User: What surface of the target does this minibinder cover? The target is a methylated-DNA--[protein]-cysteine S-methyltransferase from Cyanophyceae.

Target: MESTGLRIHWQPPSESAQSEQLIYGIHRTLFGDCLIAKTAIGICQLELFDRLSPTEARQYVQATWPKADIEDQPTATIAIAQQLFCHAAKDPDPLCLHVRSTVFQQQVWQSLLQIPRGATTTYQALAVAIGRPKAARAVGNAVGKNPIAYLIPCHRVVRQSGELGGYRWGRDRKQQLLAWEAECF

Starting binder: MKKYYVEISYDGDVTPFIVDEEVVRRLIKLLSDYDFDEDEDGNLTVYLVYNGKDLNIYIRRLKE

The predicted pose of the binder on its target:
Amino acid sequence: MESTGLRIHWQPPSESAQSEQLIYGIHRTLFGDCLIAKTAIGICQLELFDRLSPTEARQYVQATWPKADIEDQPTATIAIAQQLFCHAAKDPDPLCLHVRSTVFQQQVWQSLLQIPRGATTTYQALAVAIGRPKAARAVGNAVGKNPIAYLIPCHRVVRQSGELGGYRWGRDRKQQLLAWEAECF
Amino acid sequence: MKKYYVEISYDGDVTPFIVDEEVVRRLIKLLSDYDFDEDEDGNLTVYLVYNGKDLNIYIRRLKE
């Protein structure tokens, strides 16, 4: 039986100018309200909030994807949220991601995928890993523009000093995710 | 004269410059429509996509 963790379709930003068909849902998790959006290809957005109303979620998804046709369909996203944040599945279904990225962002986000749960790395180490040792600042910016929380594990990157650094979804949540991964995995 | 370190990263290719304050002032004015992030030390970063590629500009004042 074949078991795969993630399958990722990378798409240049210019191709995102066309209309997209997206579905999305909001799910309560250990880390707050989780907004998940998908195209026909896969998950294109995953965000974490303290609380997100249905009205706010629609506005946020539409603002992120101005030309998209969007549909609130939580039945299509609930299984993803359960797989990620409820009890660890013994044999989880593979997840497909649909990621818009520049080439540089793709290199950075692909490098993030190599960081195991319970481990961290630094922005400088990522820059070295992608063959761009002078580009730690640009790497940090790309890390912060990650569209898919947790699955692309930007929370596992910290400052060389050991300080957490920023996190798009809140520094407290970054700490919670790291602690959870260290204890549960 | 105040000097600044400016680092331009285009598609991950990094080019450093040491420039005077007038150049920085003009650069900030040129980029005024973009959001500048400021760190705790007062260093500025701006980001945009140019020709489909990441363009990052970092600006730090040098001590005399």

Expert: Its strands cover helices and loops bearing the target's positively charged Arg132, Lys134, Arg137 and Lys145, the small Ala135 and Ala138, and a neighbouring patch around Thr102 and Phe104. All structures and binding outcomes here come from a model assessing predicted interfaces, not from measurement.

User: What happens with binder Asp13 to Gly? The aspartate forms a salt bridge with target Arg132.

Expert: The variant ranks worse than the start, and the model cannot place it reliably. Glycine removes the charge pairing and may also loosen the strand.

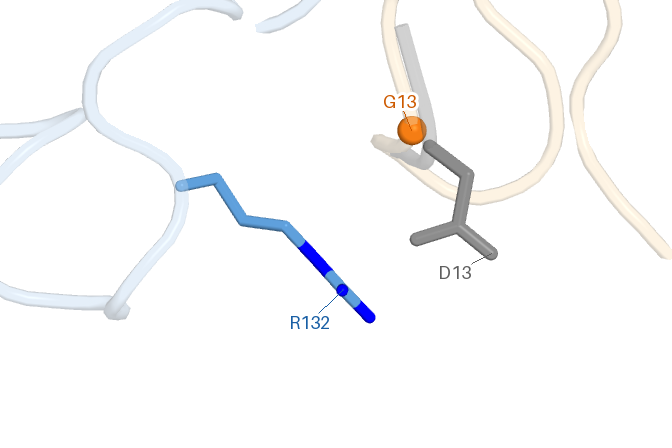
Asp13 to Gly beside target Arg132, with old side chains gray, new ones orange and target residues blue. Throughout, dashed lines are the polar contacts of just the one model drawn; only those that persist from model to model count as bonds in the text.

User: And Gly12 to Asp with Tyr47 to Gln? The glycine grazes target Phe104, Arg132 and Ala135; the tyrosine hydrogen-bonds to target Gln105 and rests against Asn141 and Lys145.

Expert: The predicted effect is strongly negative, with no dependable binding geometry. Crowding in the loop or loss of the ring could be responsible.

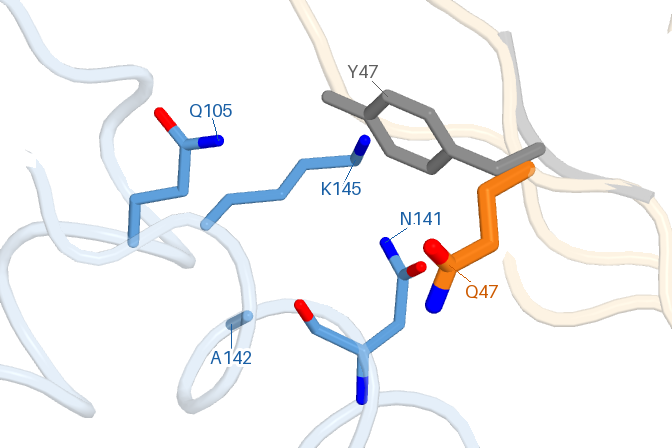
Tyr47 to Gln, overlaid on the earlier pose, near target Gln105, Asn141 and Lys145.

User: What about Asp13 to His with Val14 to Ile? Besides the Arg132 bridge, this involves the valine's contact with target Lys134 and Ala135.

Expert: It underperforms badly in silico, and its placement is uncertain. Histidine lacks the negative charge, and isoleucine may be too bulky.

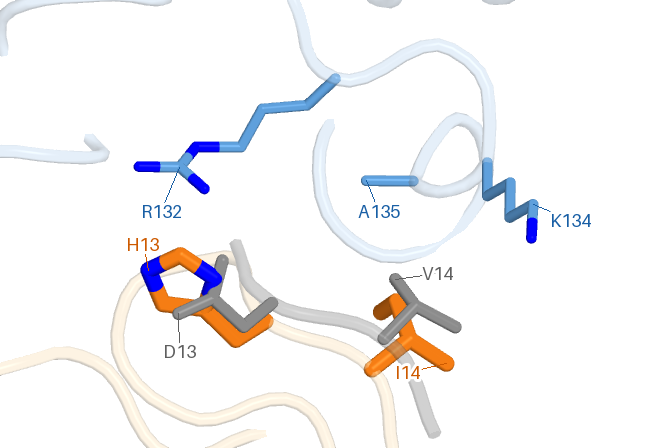
Asp13 to His and Val14 to Ile near target Arg132, Lys134 and Ala135.

User: Asn43 to Trp with Val49 to Ile? Neither original residue touches the target consistently.

Expert: This ranks better and becomes the current lead. Trp43 lies against target Arg137, while Ile49 reaches target Pro13 and Thr102. Binder Glu40 and Asp41 gain salt bridges to target Arg159, and binder Tyr58 hydrogen-bonds to Arg137's backbone. Binder Arg60 no longer sits near the like-charged Arg137, though binder Tyr47 and Asn56 lose some packing. The larger side chains probably extend the interface, but their contributions cannot be separated.

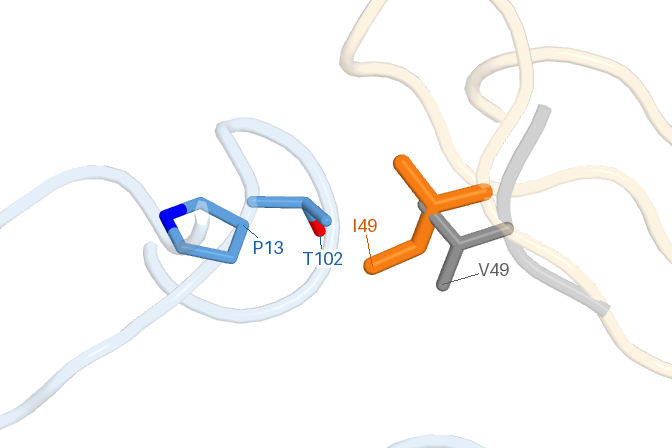
Val49 to Ile beside target Pro13 and Thr102.

User: On that lead, how does Tyr47 to Arg with Asp54 to Leu fare? Tyr47 touches target Gln105 and Lys145; Asp54 hydrogen-bonds to target Thr102 and contacts Phe104.

Expert: It is far less likely to bind, by the model, and finds no convincing pose. Arginine may repel Lys145, and leucine cannot supply the hydrogen bond.

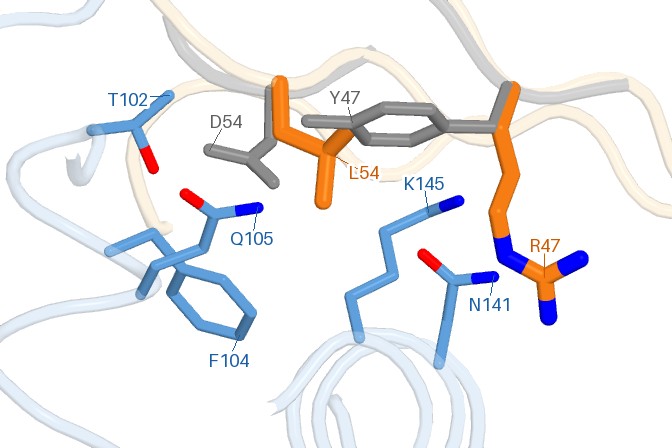
Tyr47 to Arg and Asp54 to Leu, overlaid on the earlier pose, near target Thr102, Phe104 and Lys145.

User: Tyr58 to Phe? The tyrosine leans on target Arg137 and hydrogen-bonds to the backbone there and at Ala138.

Expert: The variant is superior by the score and takes over as the current lead. Phe58 packs against both residues, and binder Asn56 regains contact with Ala138. The ring apparently settles better against the helix without its hydroxyl.

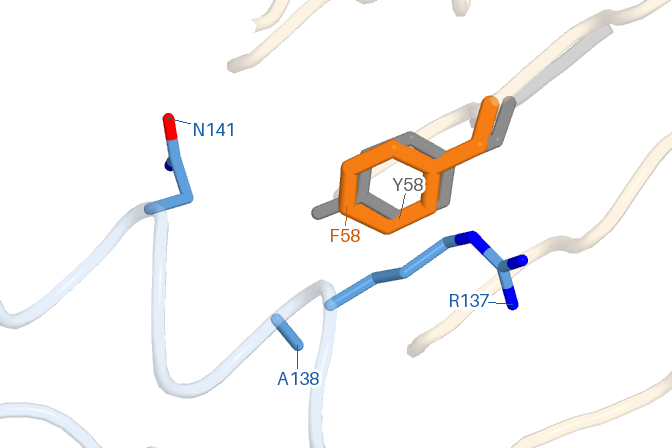
Tyr58 to Phe near target Arg137, Ala138 and Asn141.

User: Glu7 to Asn with Glu40 to Ser? Glu7 pairs with target Arg137; Glu40 pairs with target Arg159 and hydrogen-bonds to the Gly166 backbone.

Expert: That ranks far worse, with no trustworthy pose. Both changes remove an acid facing an arginine, which plausibly explains the drop.

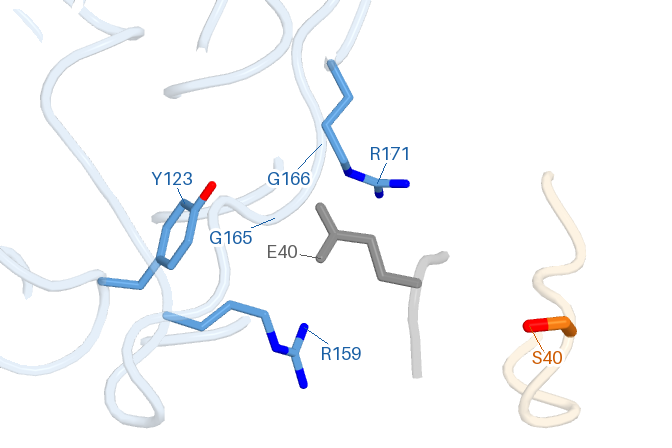
Glu40 to Ser, overlaid on the earlier pose, near target Arg159, Gly166 and Arg171.

User: Val14 to Glu with Phe58 to Leu? The valine sits against target Lys134 and Ala135, the ring against Arg137 and Ala138.

Expert: By the score it is greatly inferior, and the docking is uncertain. Glutamate may put charge into a nonpolar contact, while leucine lacks the ring's flat face.

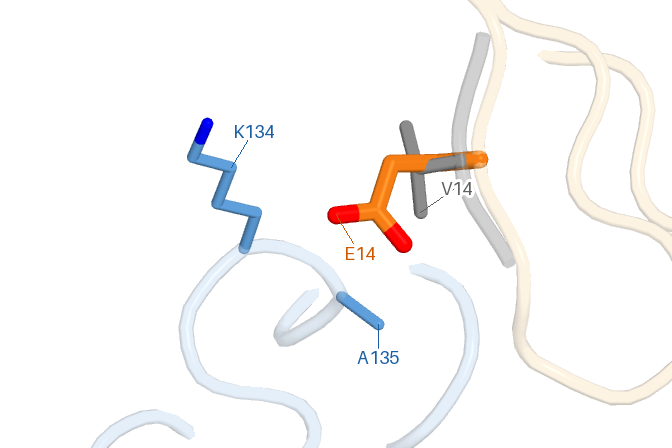
Val14 to Glu beside target Lys134 and Ala135.

User: And at the same contacts, Val14 to Glu with Phe58 to Gln?

Expert: The predicted effect is again strongly negative, without a reliable pose. The shared glutamate is a suspect, but both variants also lose the ring.

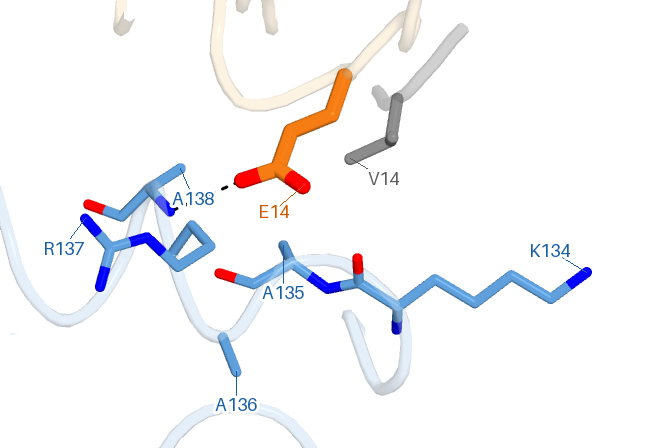
Val14 to Glu beside the target stretch from Lys134 to Ala138.

User: Pro16 to Arg? The proline has no lasting target contact.

Expert: It underperforms severely in silico. Arg16 gains a hydrogen bond to the backbone of target Lys134, so contacts alone don't explain this. Added positive charge or an altered strand shape might.

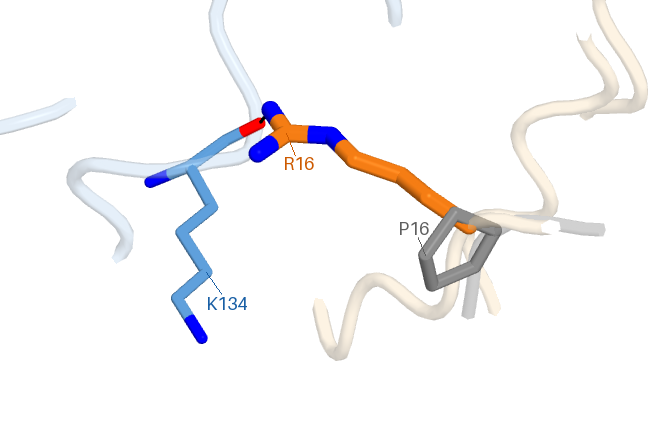
Pro16 to Arg beside target Lys134.

User: Glu7 to Asp with Glu40 to Asp? These are the partners of target Arg137 and Arg159.

Expert: The variant ranks worse. Both lose their salt bridges, although Asp40 keeps the backbone bond to target Gly166. Binder Asn56 also loses touch with target Ala138 and Asn141. The charge is unchanged, so reach seems to matter.

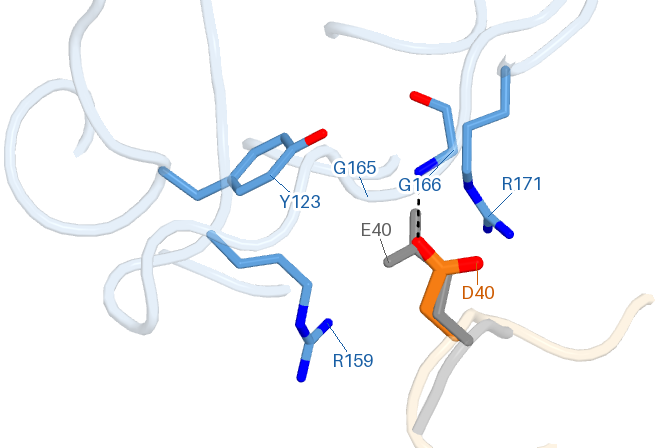
Glu40 to Asp near target Arg159, Gly166 and Arg171.

User: Asp11 to Glu with Asp13 to Ser? Both engage target Arg132, Asp11 through a backbone hydrogen bond and Asp13 through its charge.

Expert: The model rates this less likely to bind. The backbone bond survives, but Ser13 offers only a hydrogen bond, probably a weaker substitute for the salt bridge.

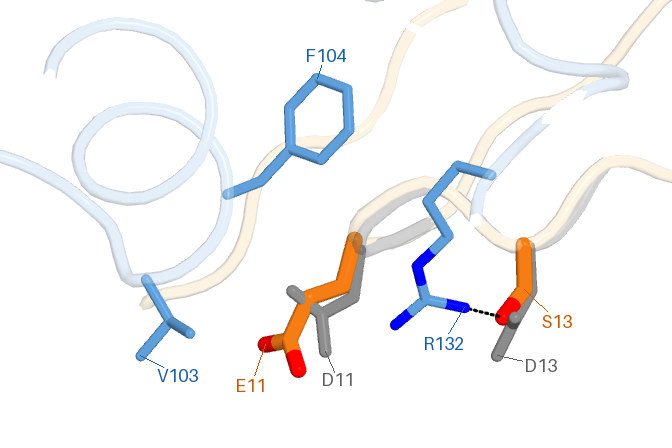
Asp11 to Glu and Asp13 to Ser near target Phe104 and Arg132.

User: Tyr47 to Ser with Asn56 to Lys? Tyr47 meets target Gln105 and Lys145; Asn56 touches target Ala138 and hydrogen-bonds to Asn141.

Expert: This is far inferior by the score, and no clear pose emerges. Serine likely leaves a gap, while lysine brings positive charge to an already basic surface.

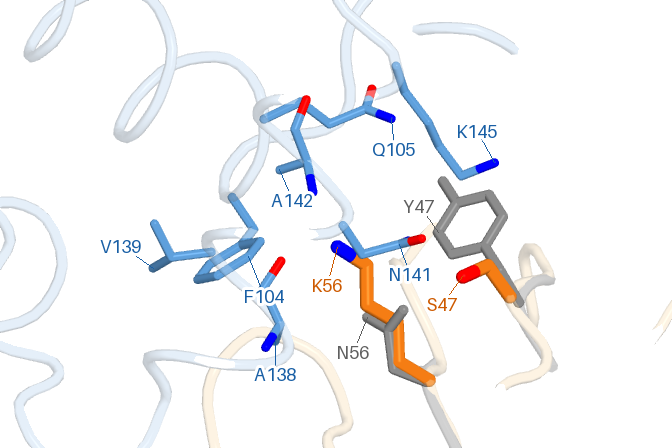
Tyr47 to Ser and Asn56 to Lys, overlaid on the earlier pose, near target Gln105, Ala138, Asn141 and Lys145.

User: What about Asn56 to Val alone, at that Ala138 and Asn141 contact?

Expert: It ranks much worse. Val56 touches target Asn141 but loses the hydrogen bond and the Ala138 contact, suggesting that this site needs the amide's polarity and shape.

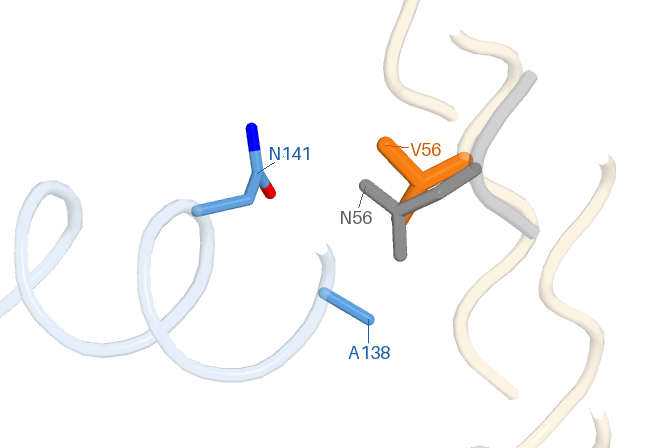
Asn56 to Val beside target Ala138 and Asn141.

User: Asp11 to Gly with Asp37 to Arg? Asp11 has the backbone bond to target Arg132, and Asp37 makes no regular contact.

Expert: This outperforms the current lead in silico and replaces it. Gly11 keeps the bond, Arg37 stays off the interface, and binder Phe58 now also touches target Asn141. Glycine may let the loop relax, but the contacts don't show which change helps.

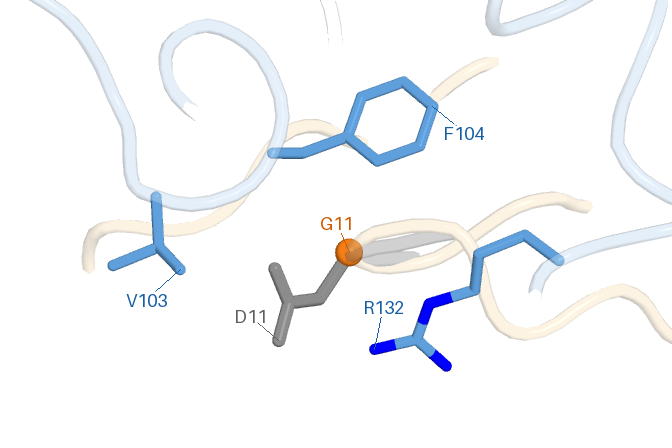
Asp11 to Gly near target Phe104 and Arg132.

User: Glu40 to Tyr with Phe58 to Lys? Glu40 now bridges target Arg159 and Arg171, and Phe58 covers target Arg137, Ala138 and Asn141.

Expert: The predicted effect is sharply negative, leaving the pose unresolved. Losing the salt bridges and putting lysine beside Arg137 could each hurt.

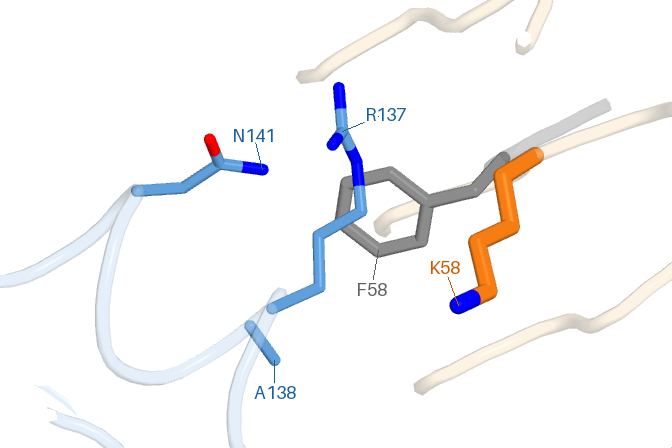
Phe58 to Lys near target Arg137, Ala138 and Asn141.

User: Val14 to Leu with Tyr47 to Trp? The valine contacts target Lys134 and Ala135, the tyrosine now just Lys145.

Expert: It ranks worse. Trp47 stays against Lys145, but Leu14 only brushes its neighbours. Binder Asp41 gains a bridge to target Arg137, while binder Asn56 and Phe58 lose packing on target Ala138 and Asn141, respectively. The extra bulk may shift the fit.

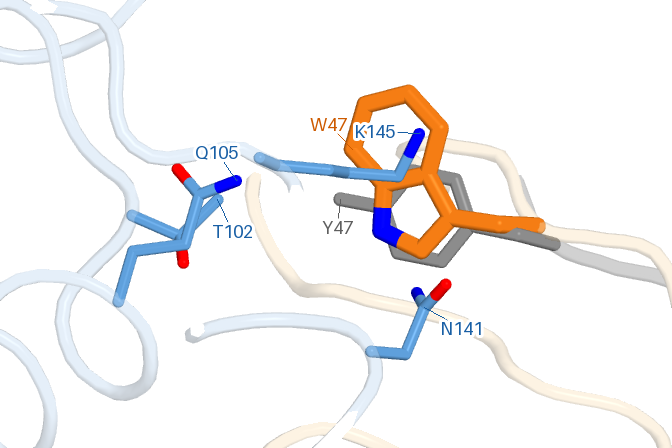
Tyr47 to Trp near target Gln105, Asn141 and Lys145.

User: Glu7 to Thr with Asp54 to Val? Glu7 pairs with target Arg137; Asp54 hydrogen-bonds to target Thr102 and touches Phe104.

Expert: By the model, binding is far less likely, and the pose is undetermined. Neither replacement can reproduce the original polar interaction, so either may contribute.

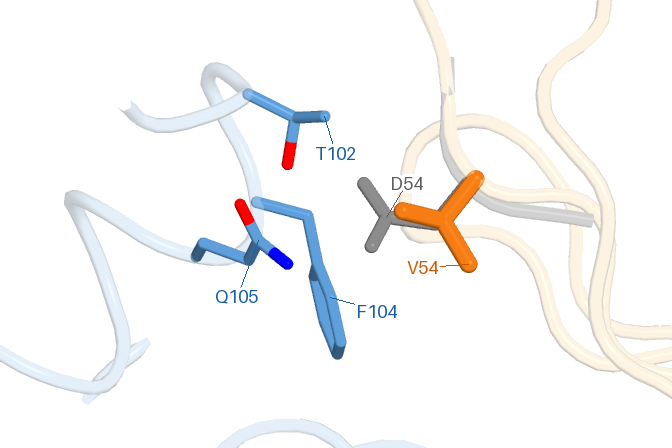
Asp54 to Val, overlaid on the earlier pose, near target Thr102, Phe104 and Gln105.

User: Which design comes out best overall?

Expert: The one carrying Asn43 to Trp, Val49 to Ile, Tyr58 to Phe, Asp11 to Gly and Asp37 to Arg. It ranks far better than the start, with a confidently predicted interface.

Final binder: MKKYYVEISYGGDVTPFIVDEEVVRRLIKLLSDYDFREDEDGWLTVYLIYNGKDLNIFIRRLKE

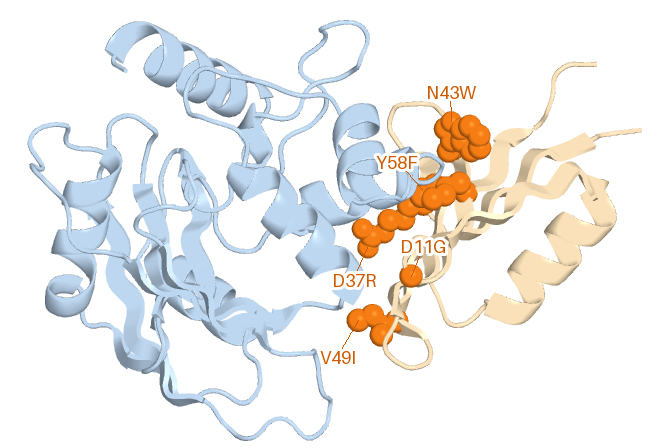
The final complex, with the target pale blue, the binder pale orange and changed side chains as orange spheres.

User: So what does this target want from a binder?

Expert: The predictions favor acids that reach its arginines: binder Glu7 for Arg137, Asp13 for Arg132, Glu40 for Arg159 and Arg171, and Asp41 for Arg159. Position 11 bonds through its backbone and needs no acid.

They also favor close packing, with binder Phe58 and Trp43 against target Arg137, compact Val14 on Lys134 and Ala135, Tyr47 on Lys145, and Ile49 on Pro13 and Thr102. Binder Asp54 and Asn56 supply hydrogen bonds to target Thr102 and Asn141.

The predictions argue against shortening or neutralizing the bridging acids, making those hydrogen-bonding residues hydrophobic, giving up the aromatic rings, or adding positive charge facing the target. Most changes come in pairs, so the clearest evidence for individual binder residues concerns Asp13, Pro16, Asn56 and Phe58.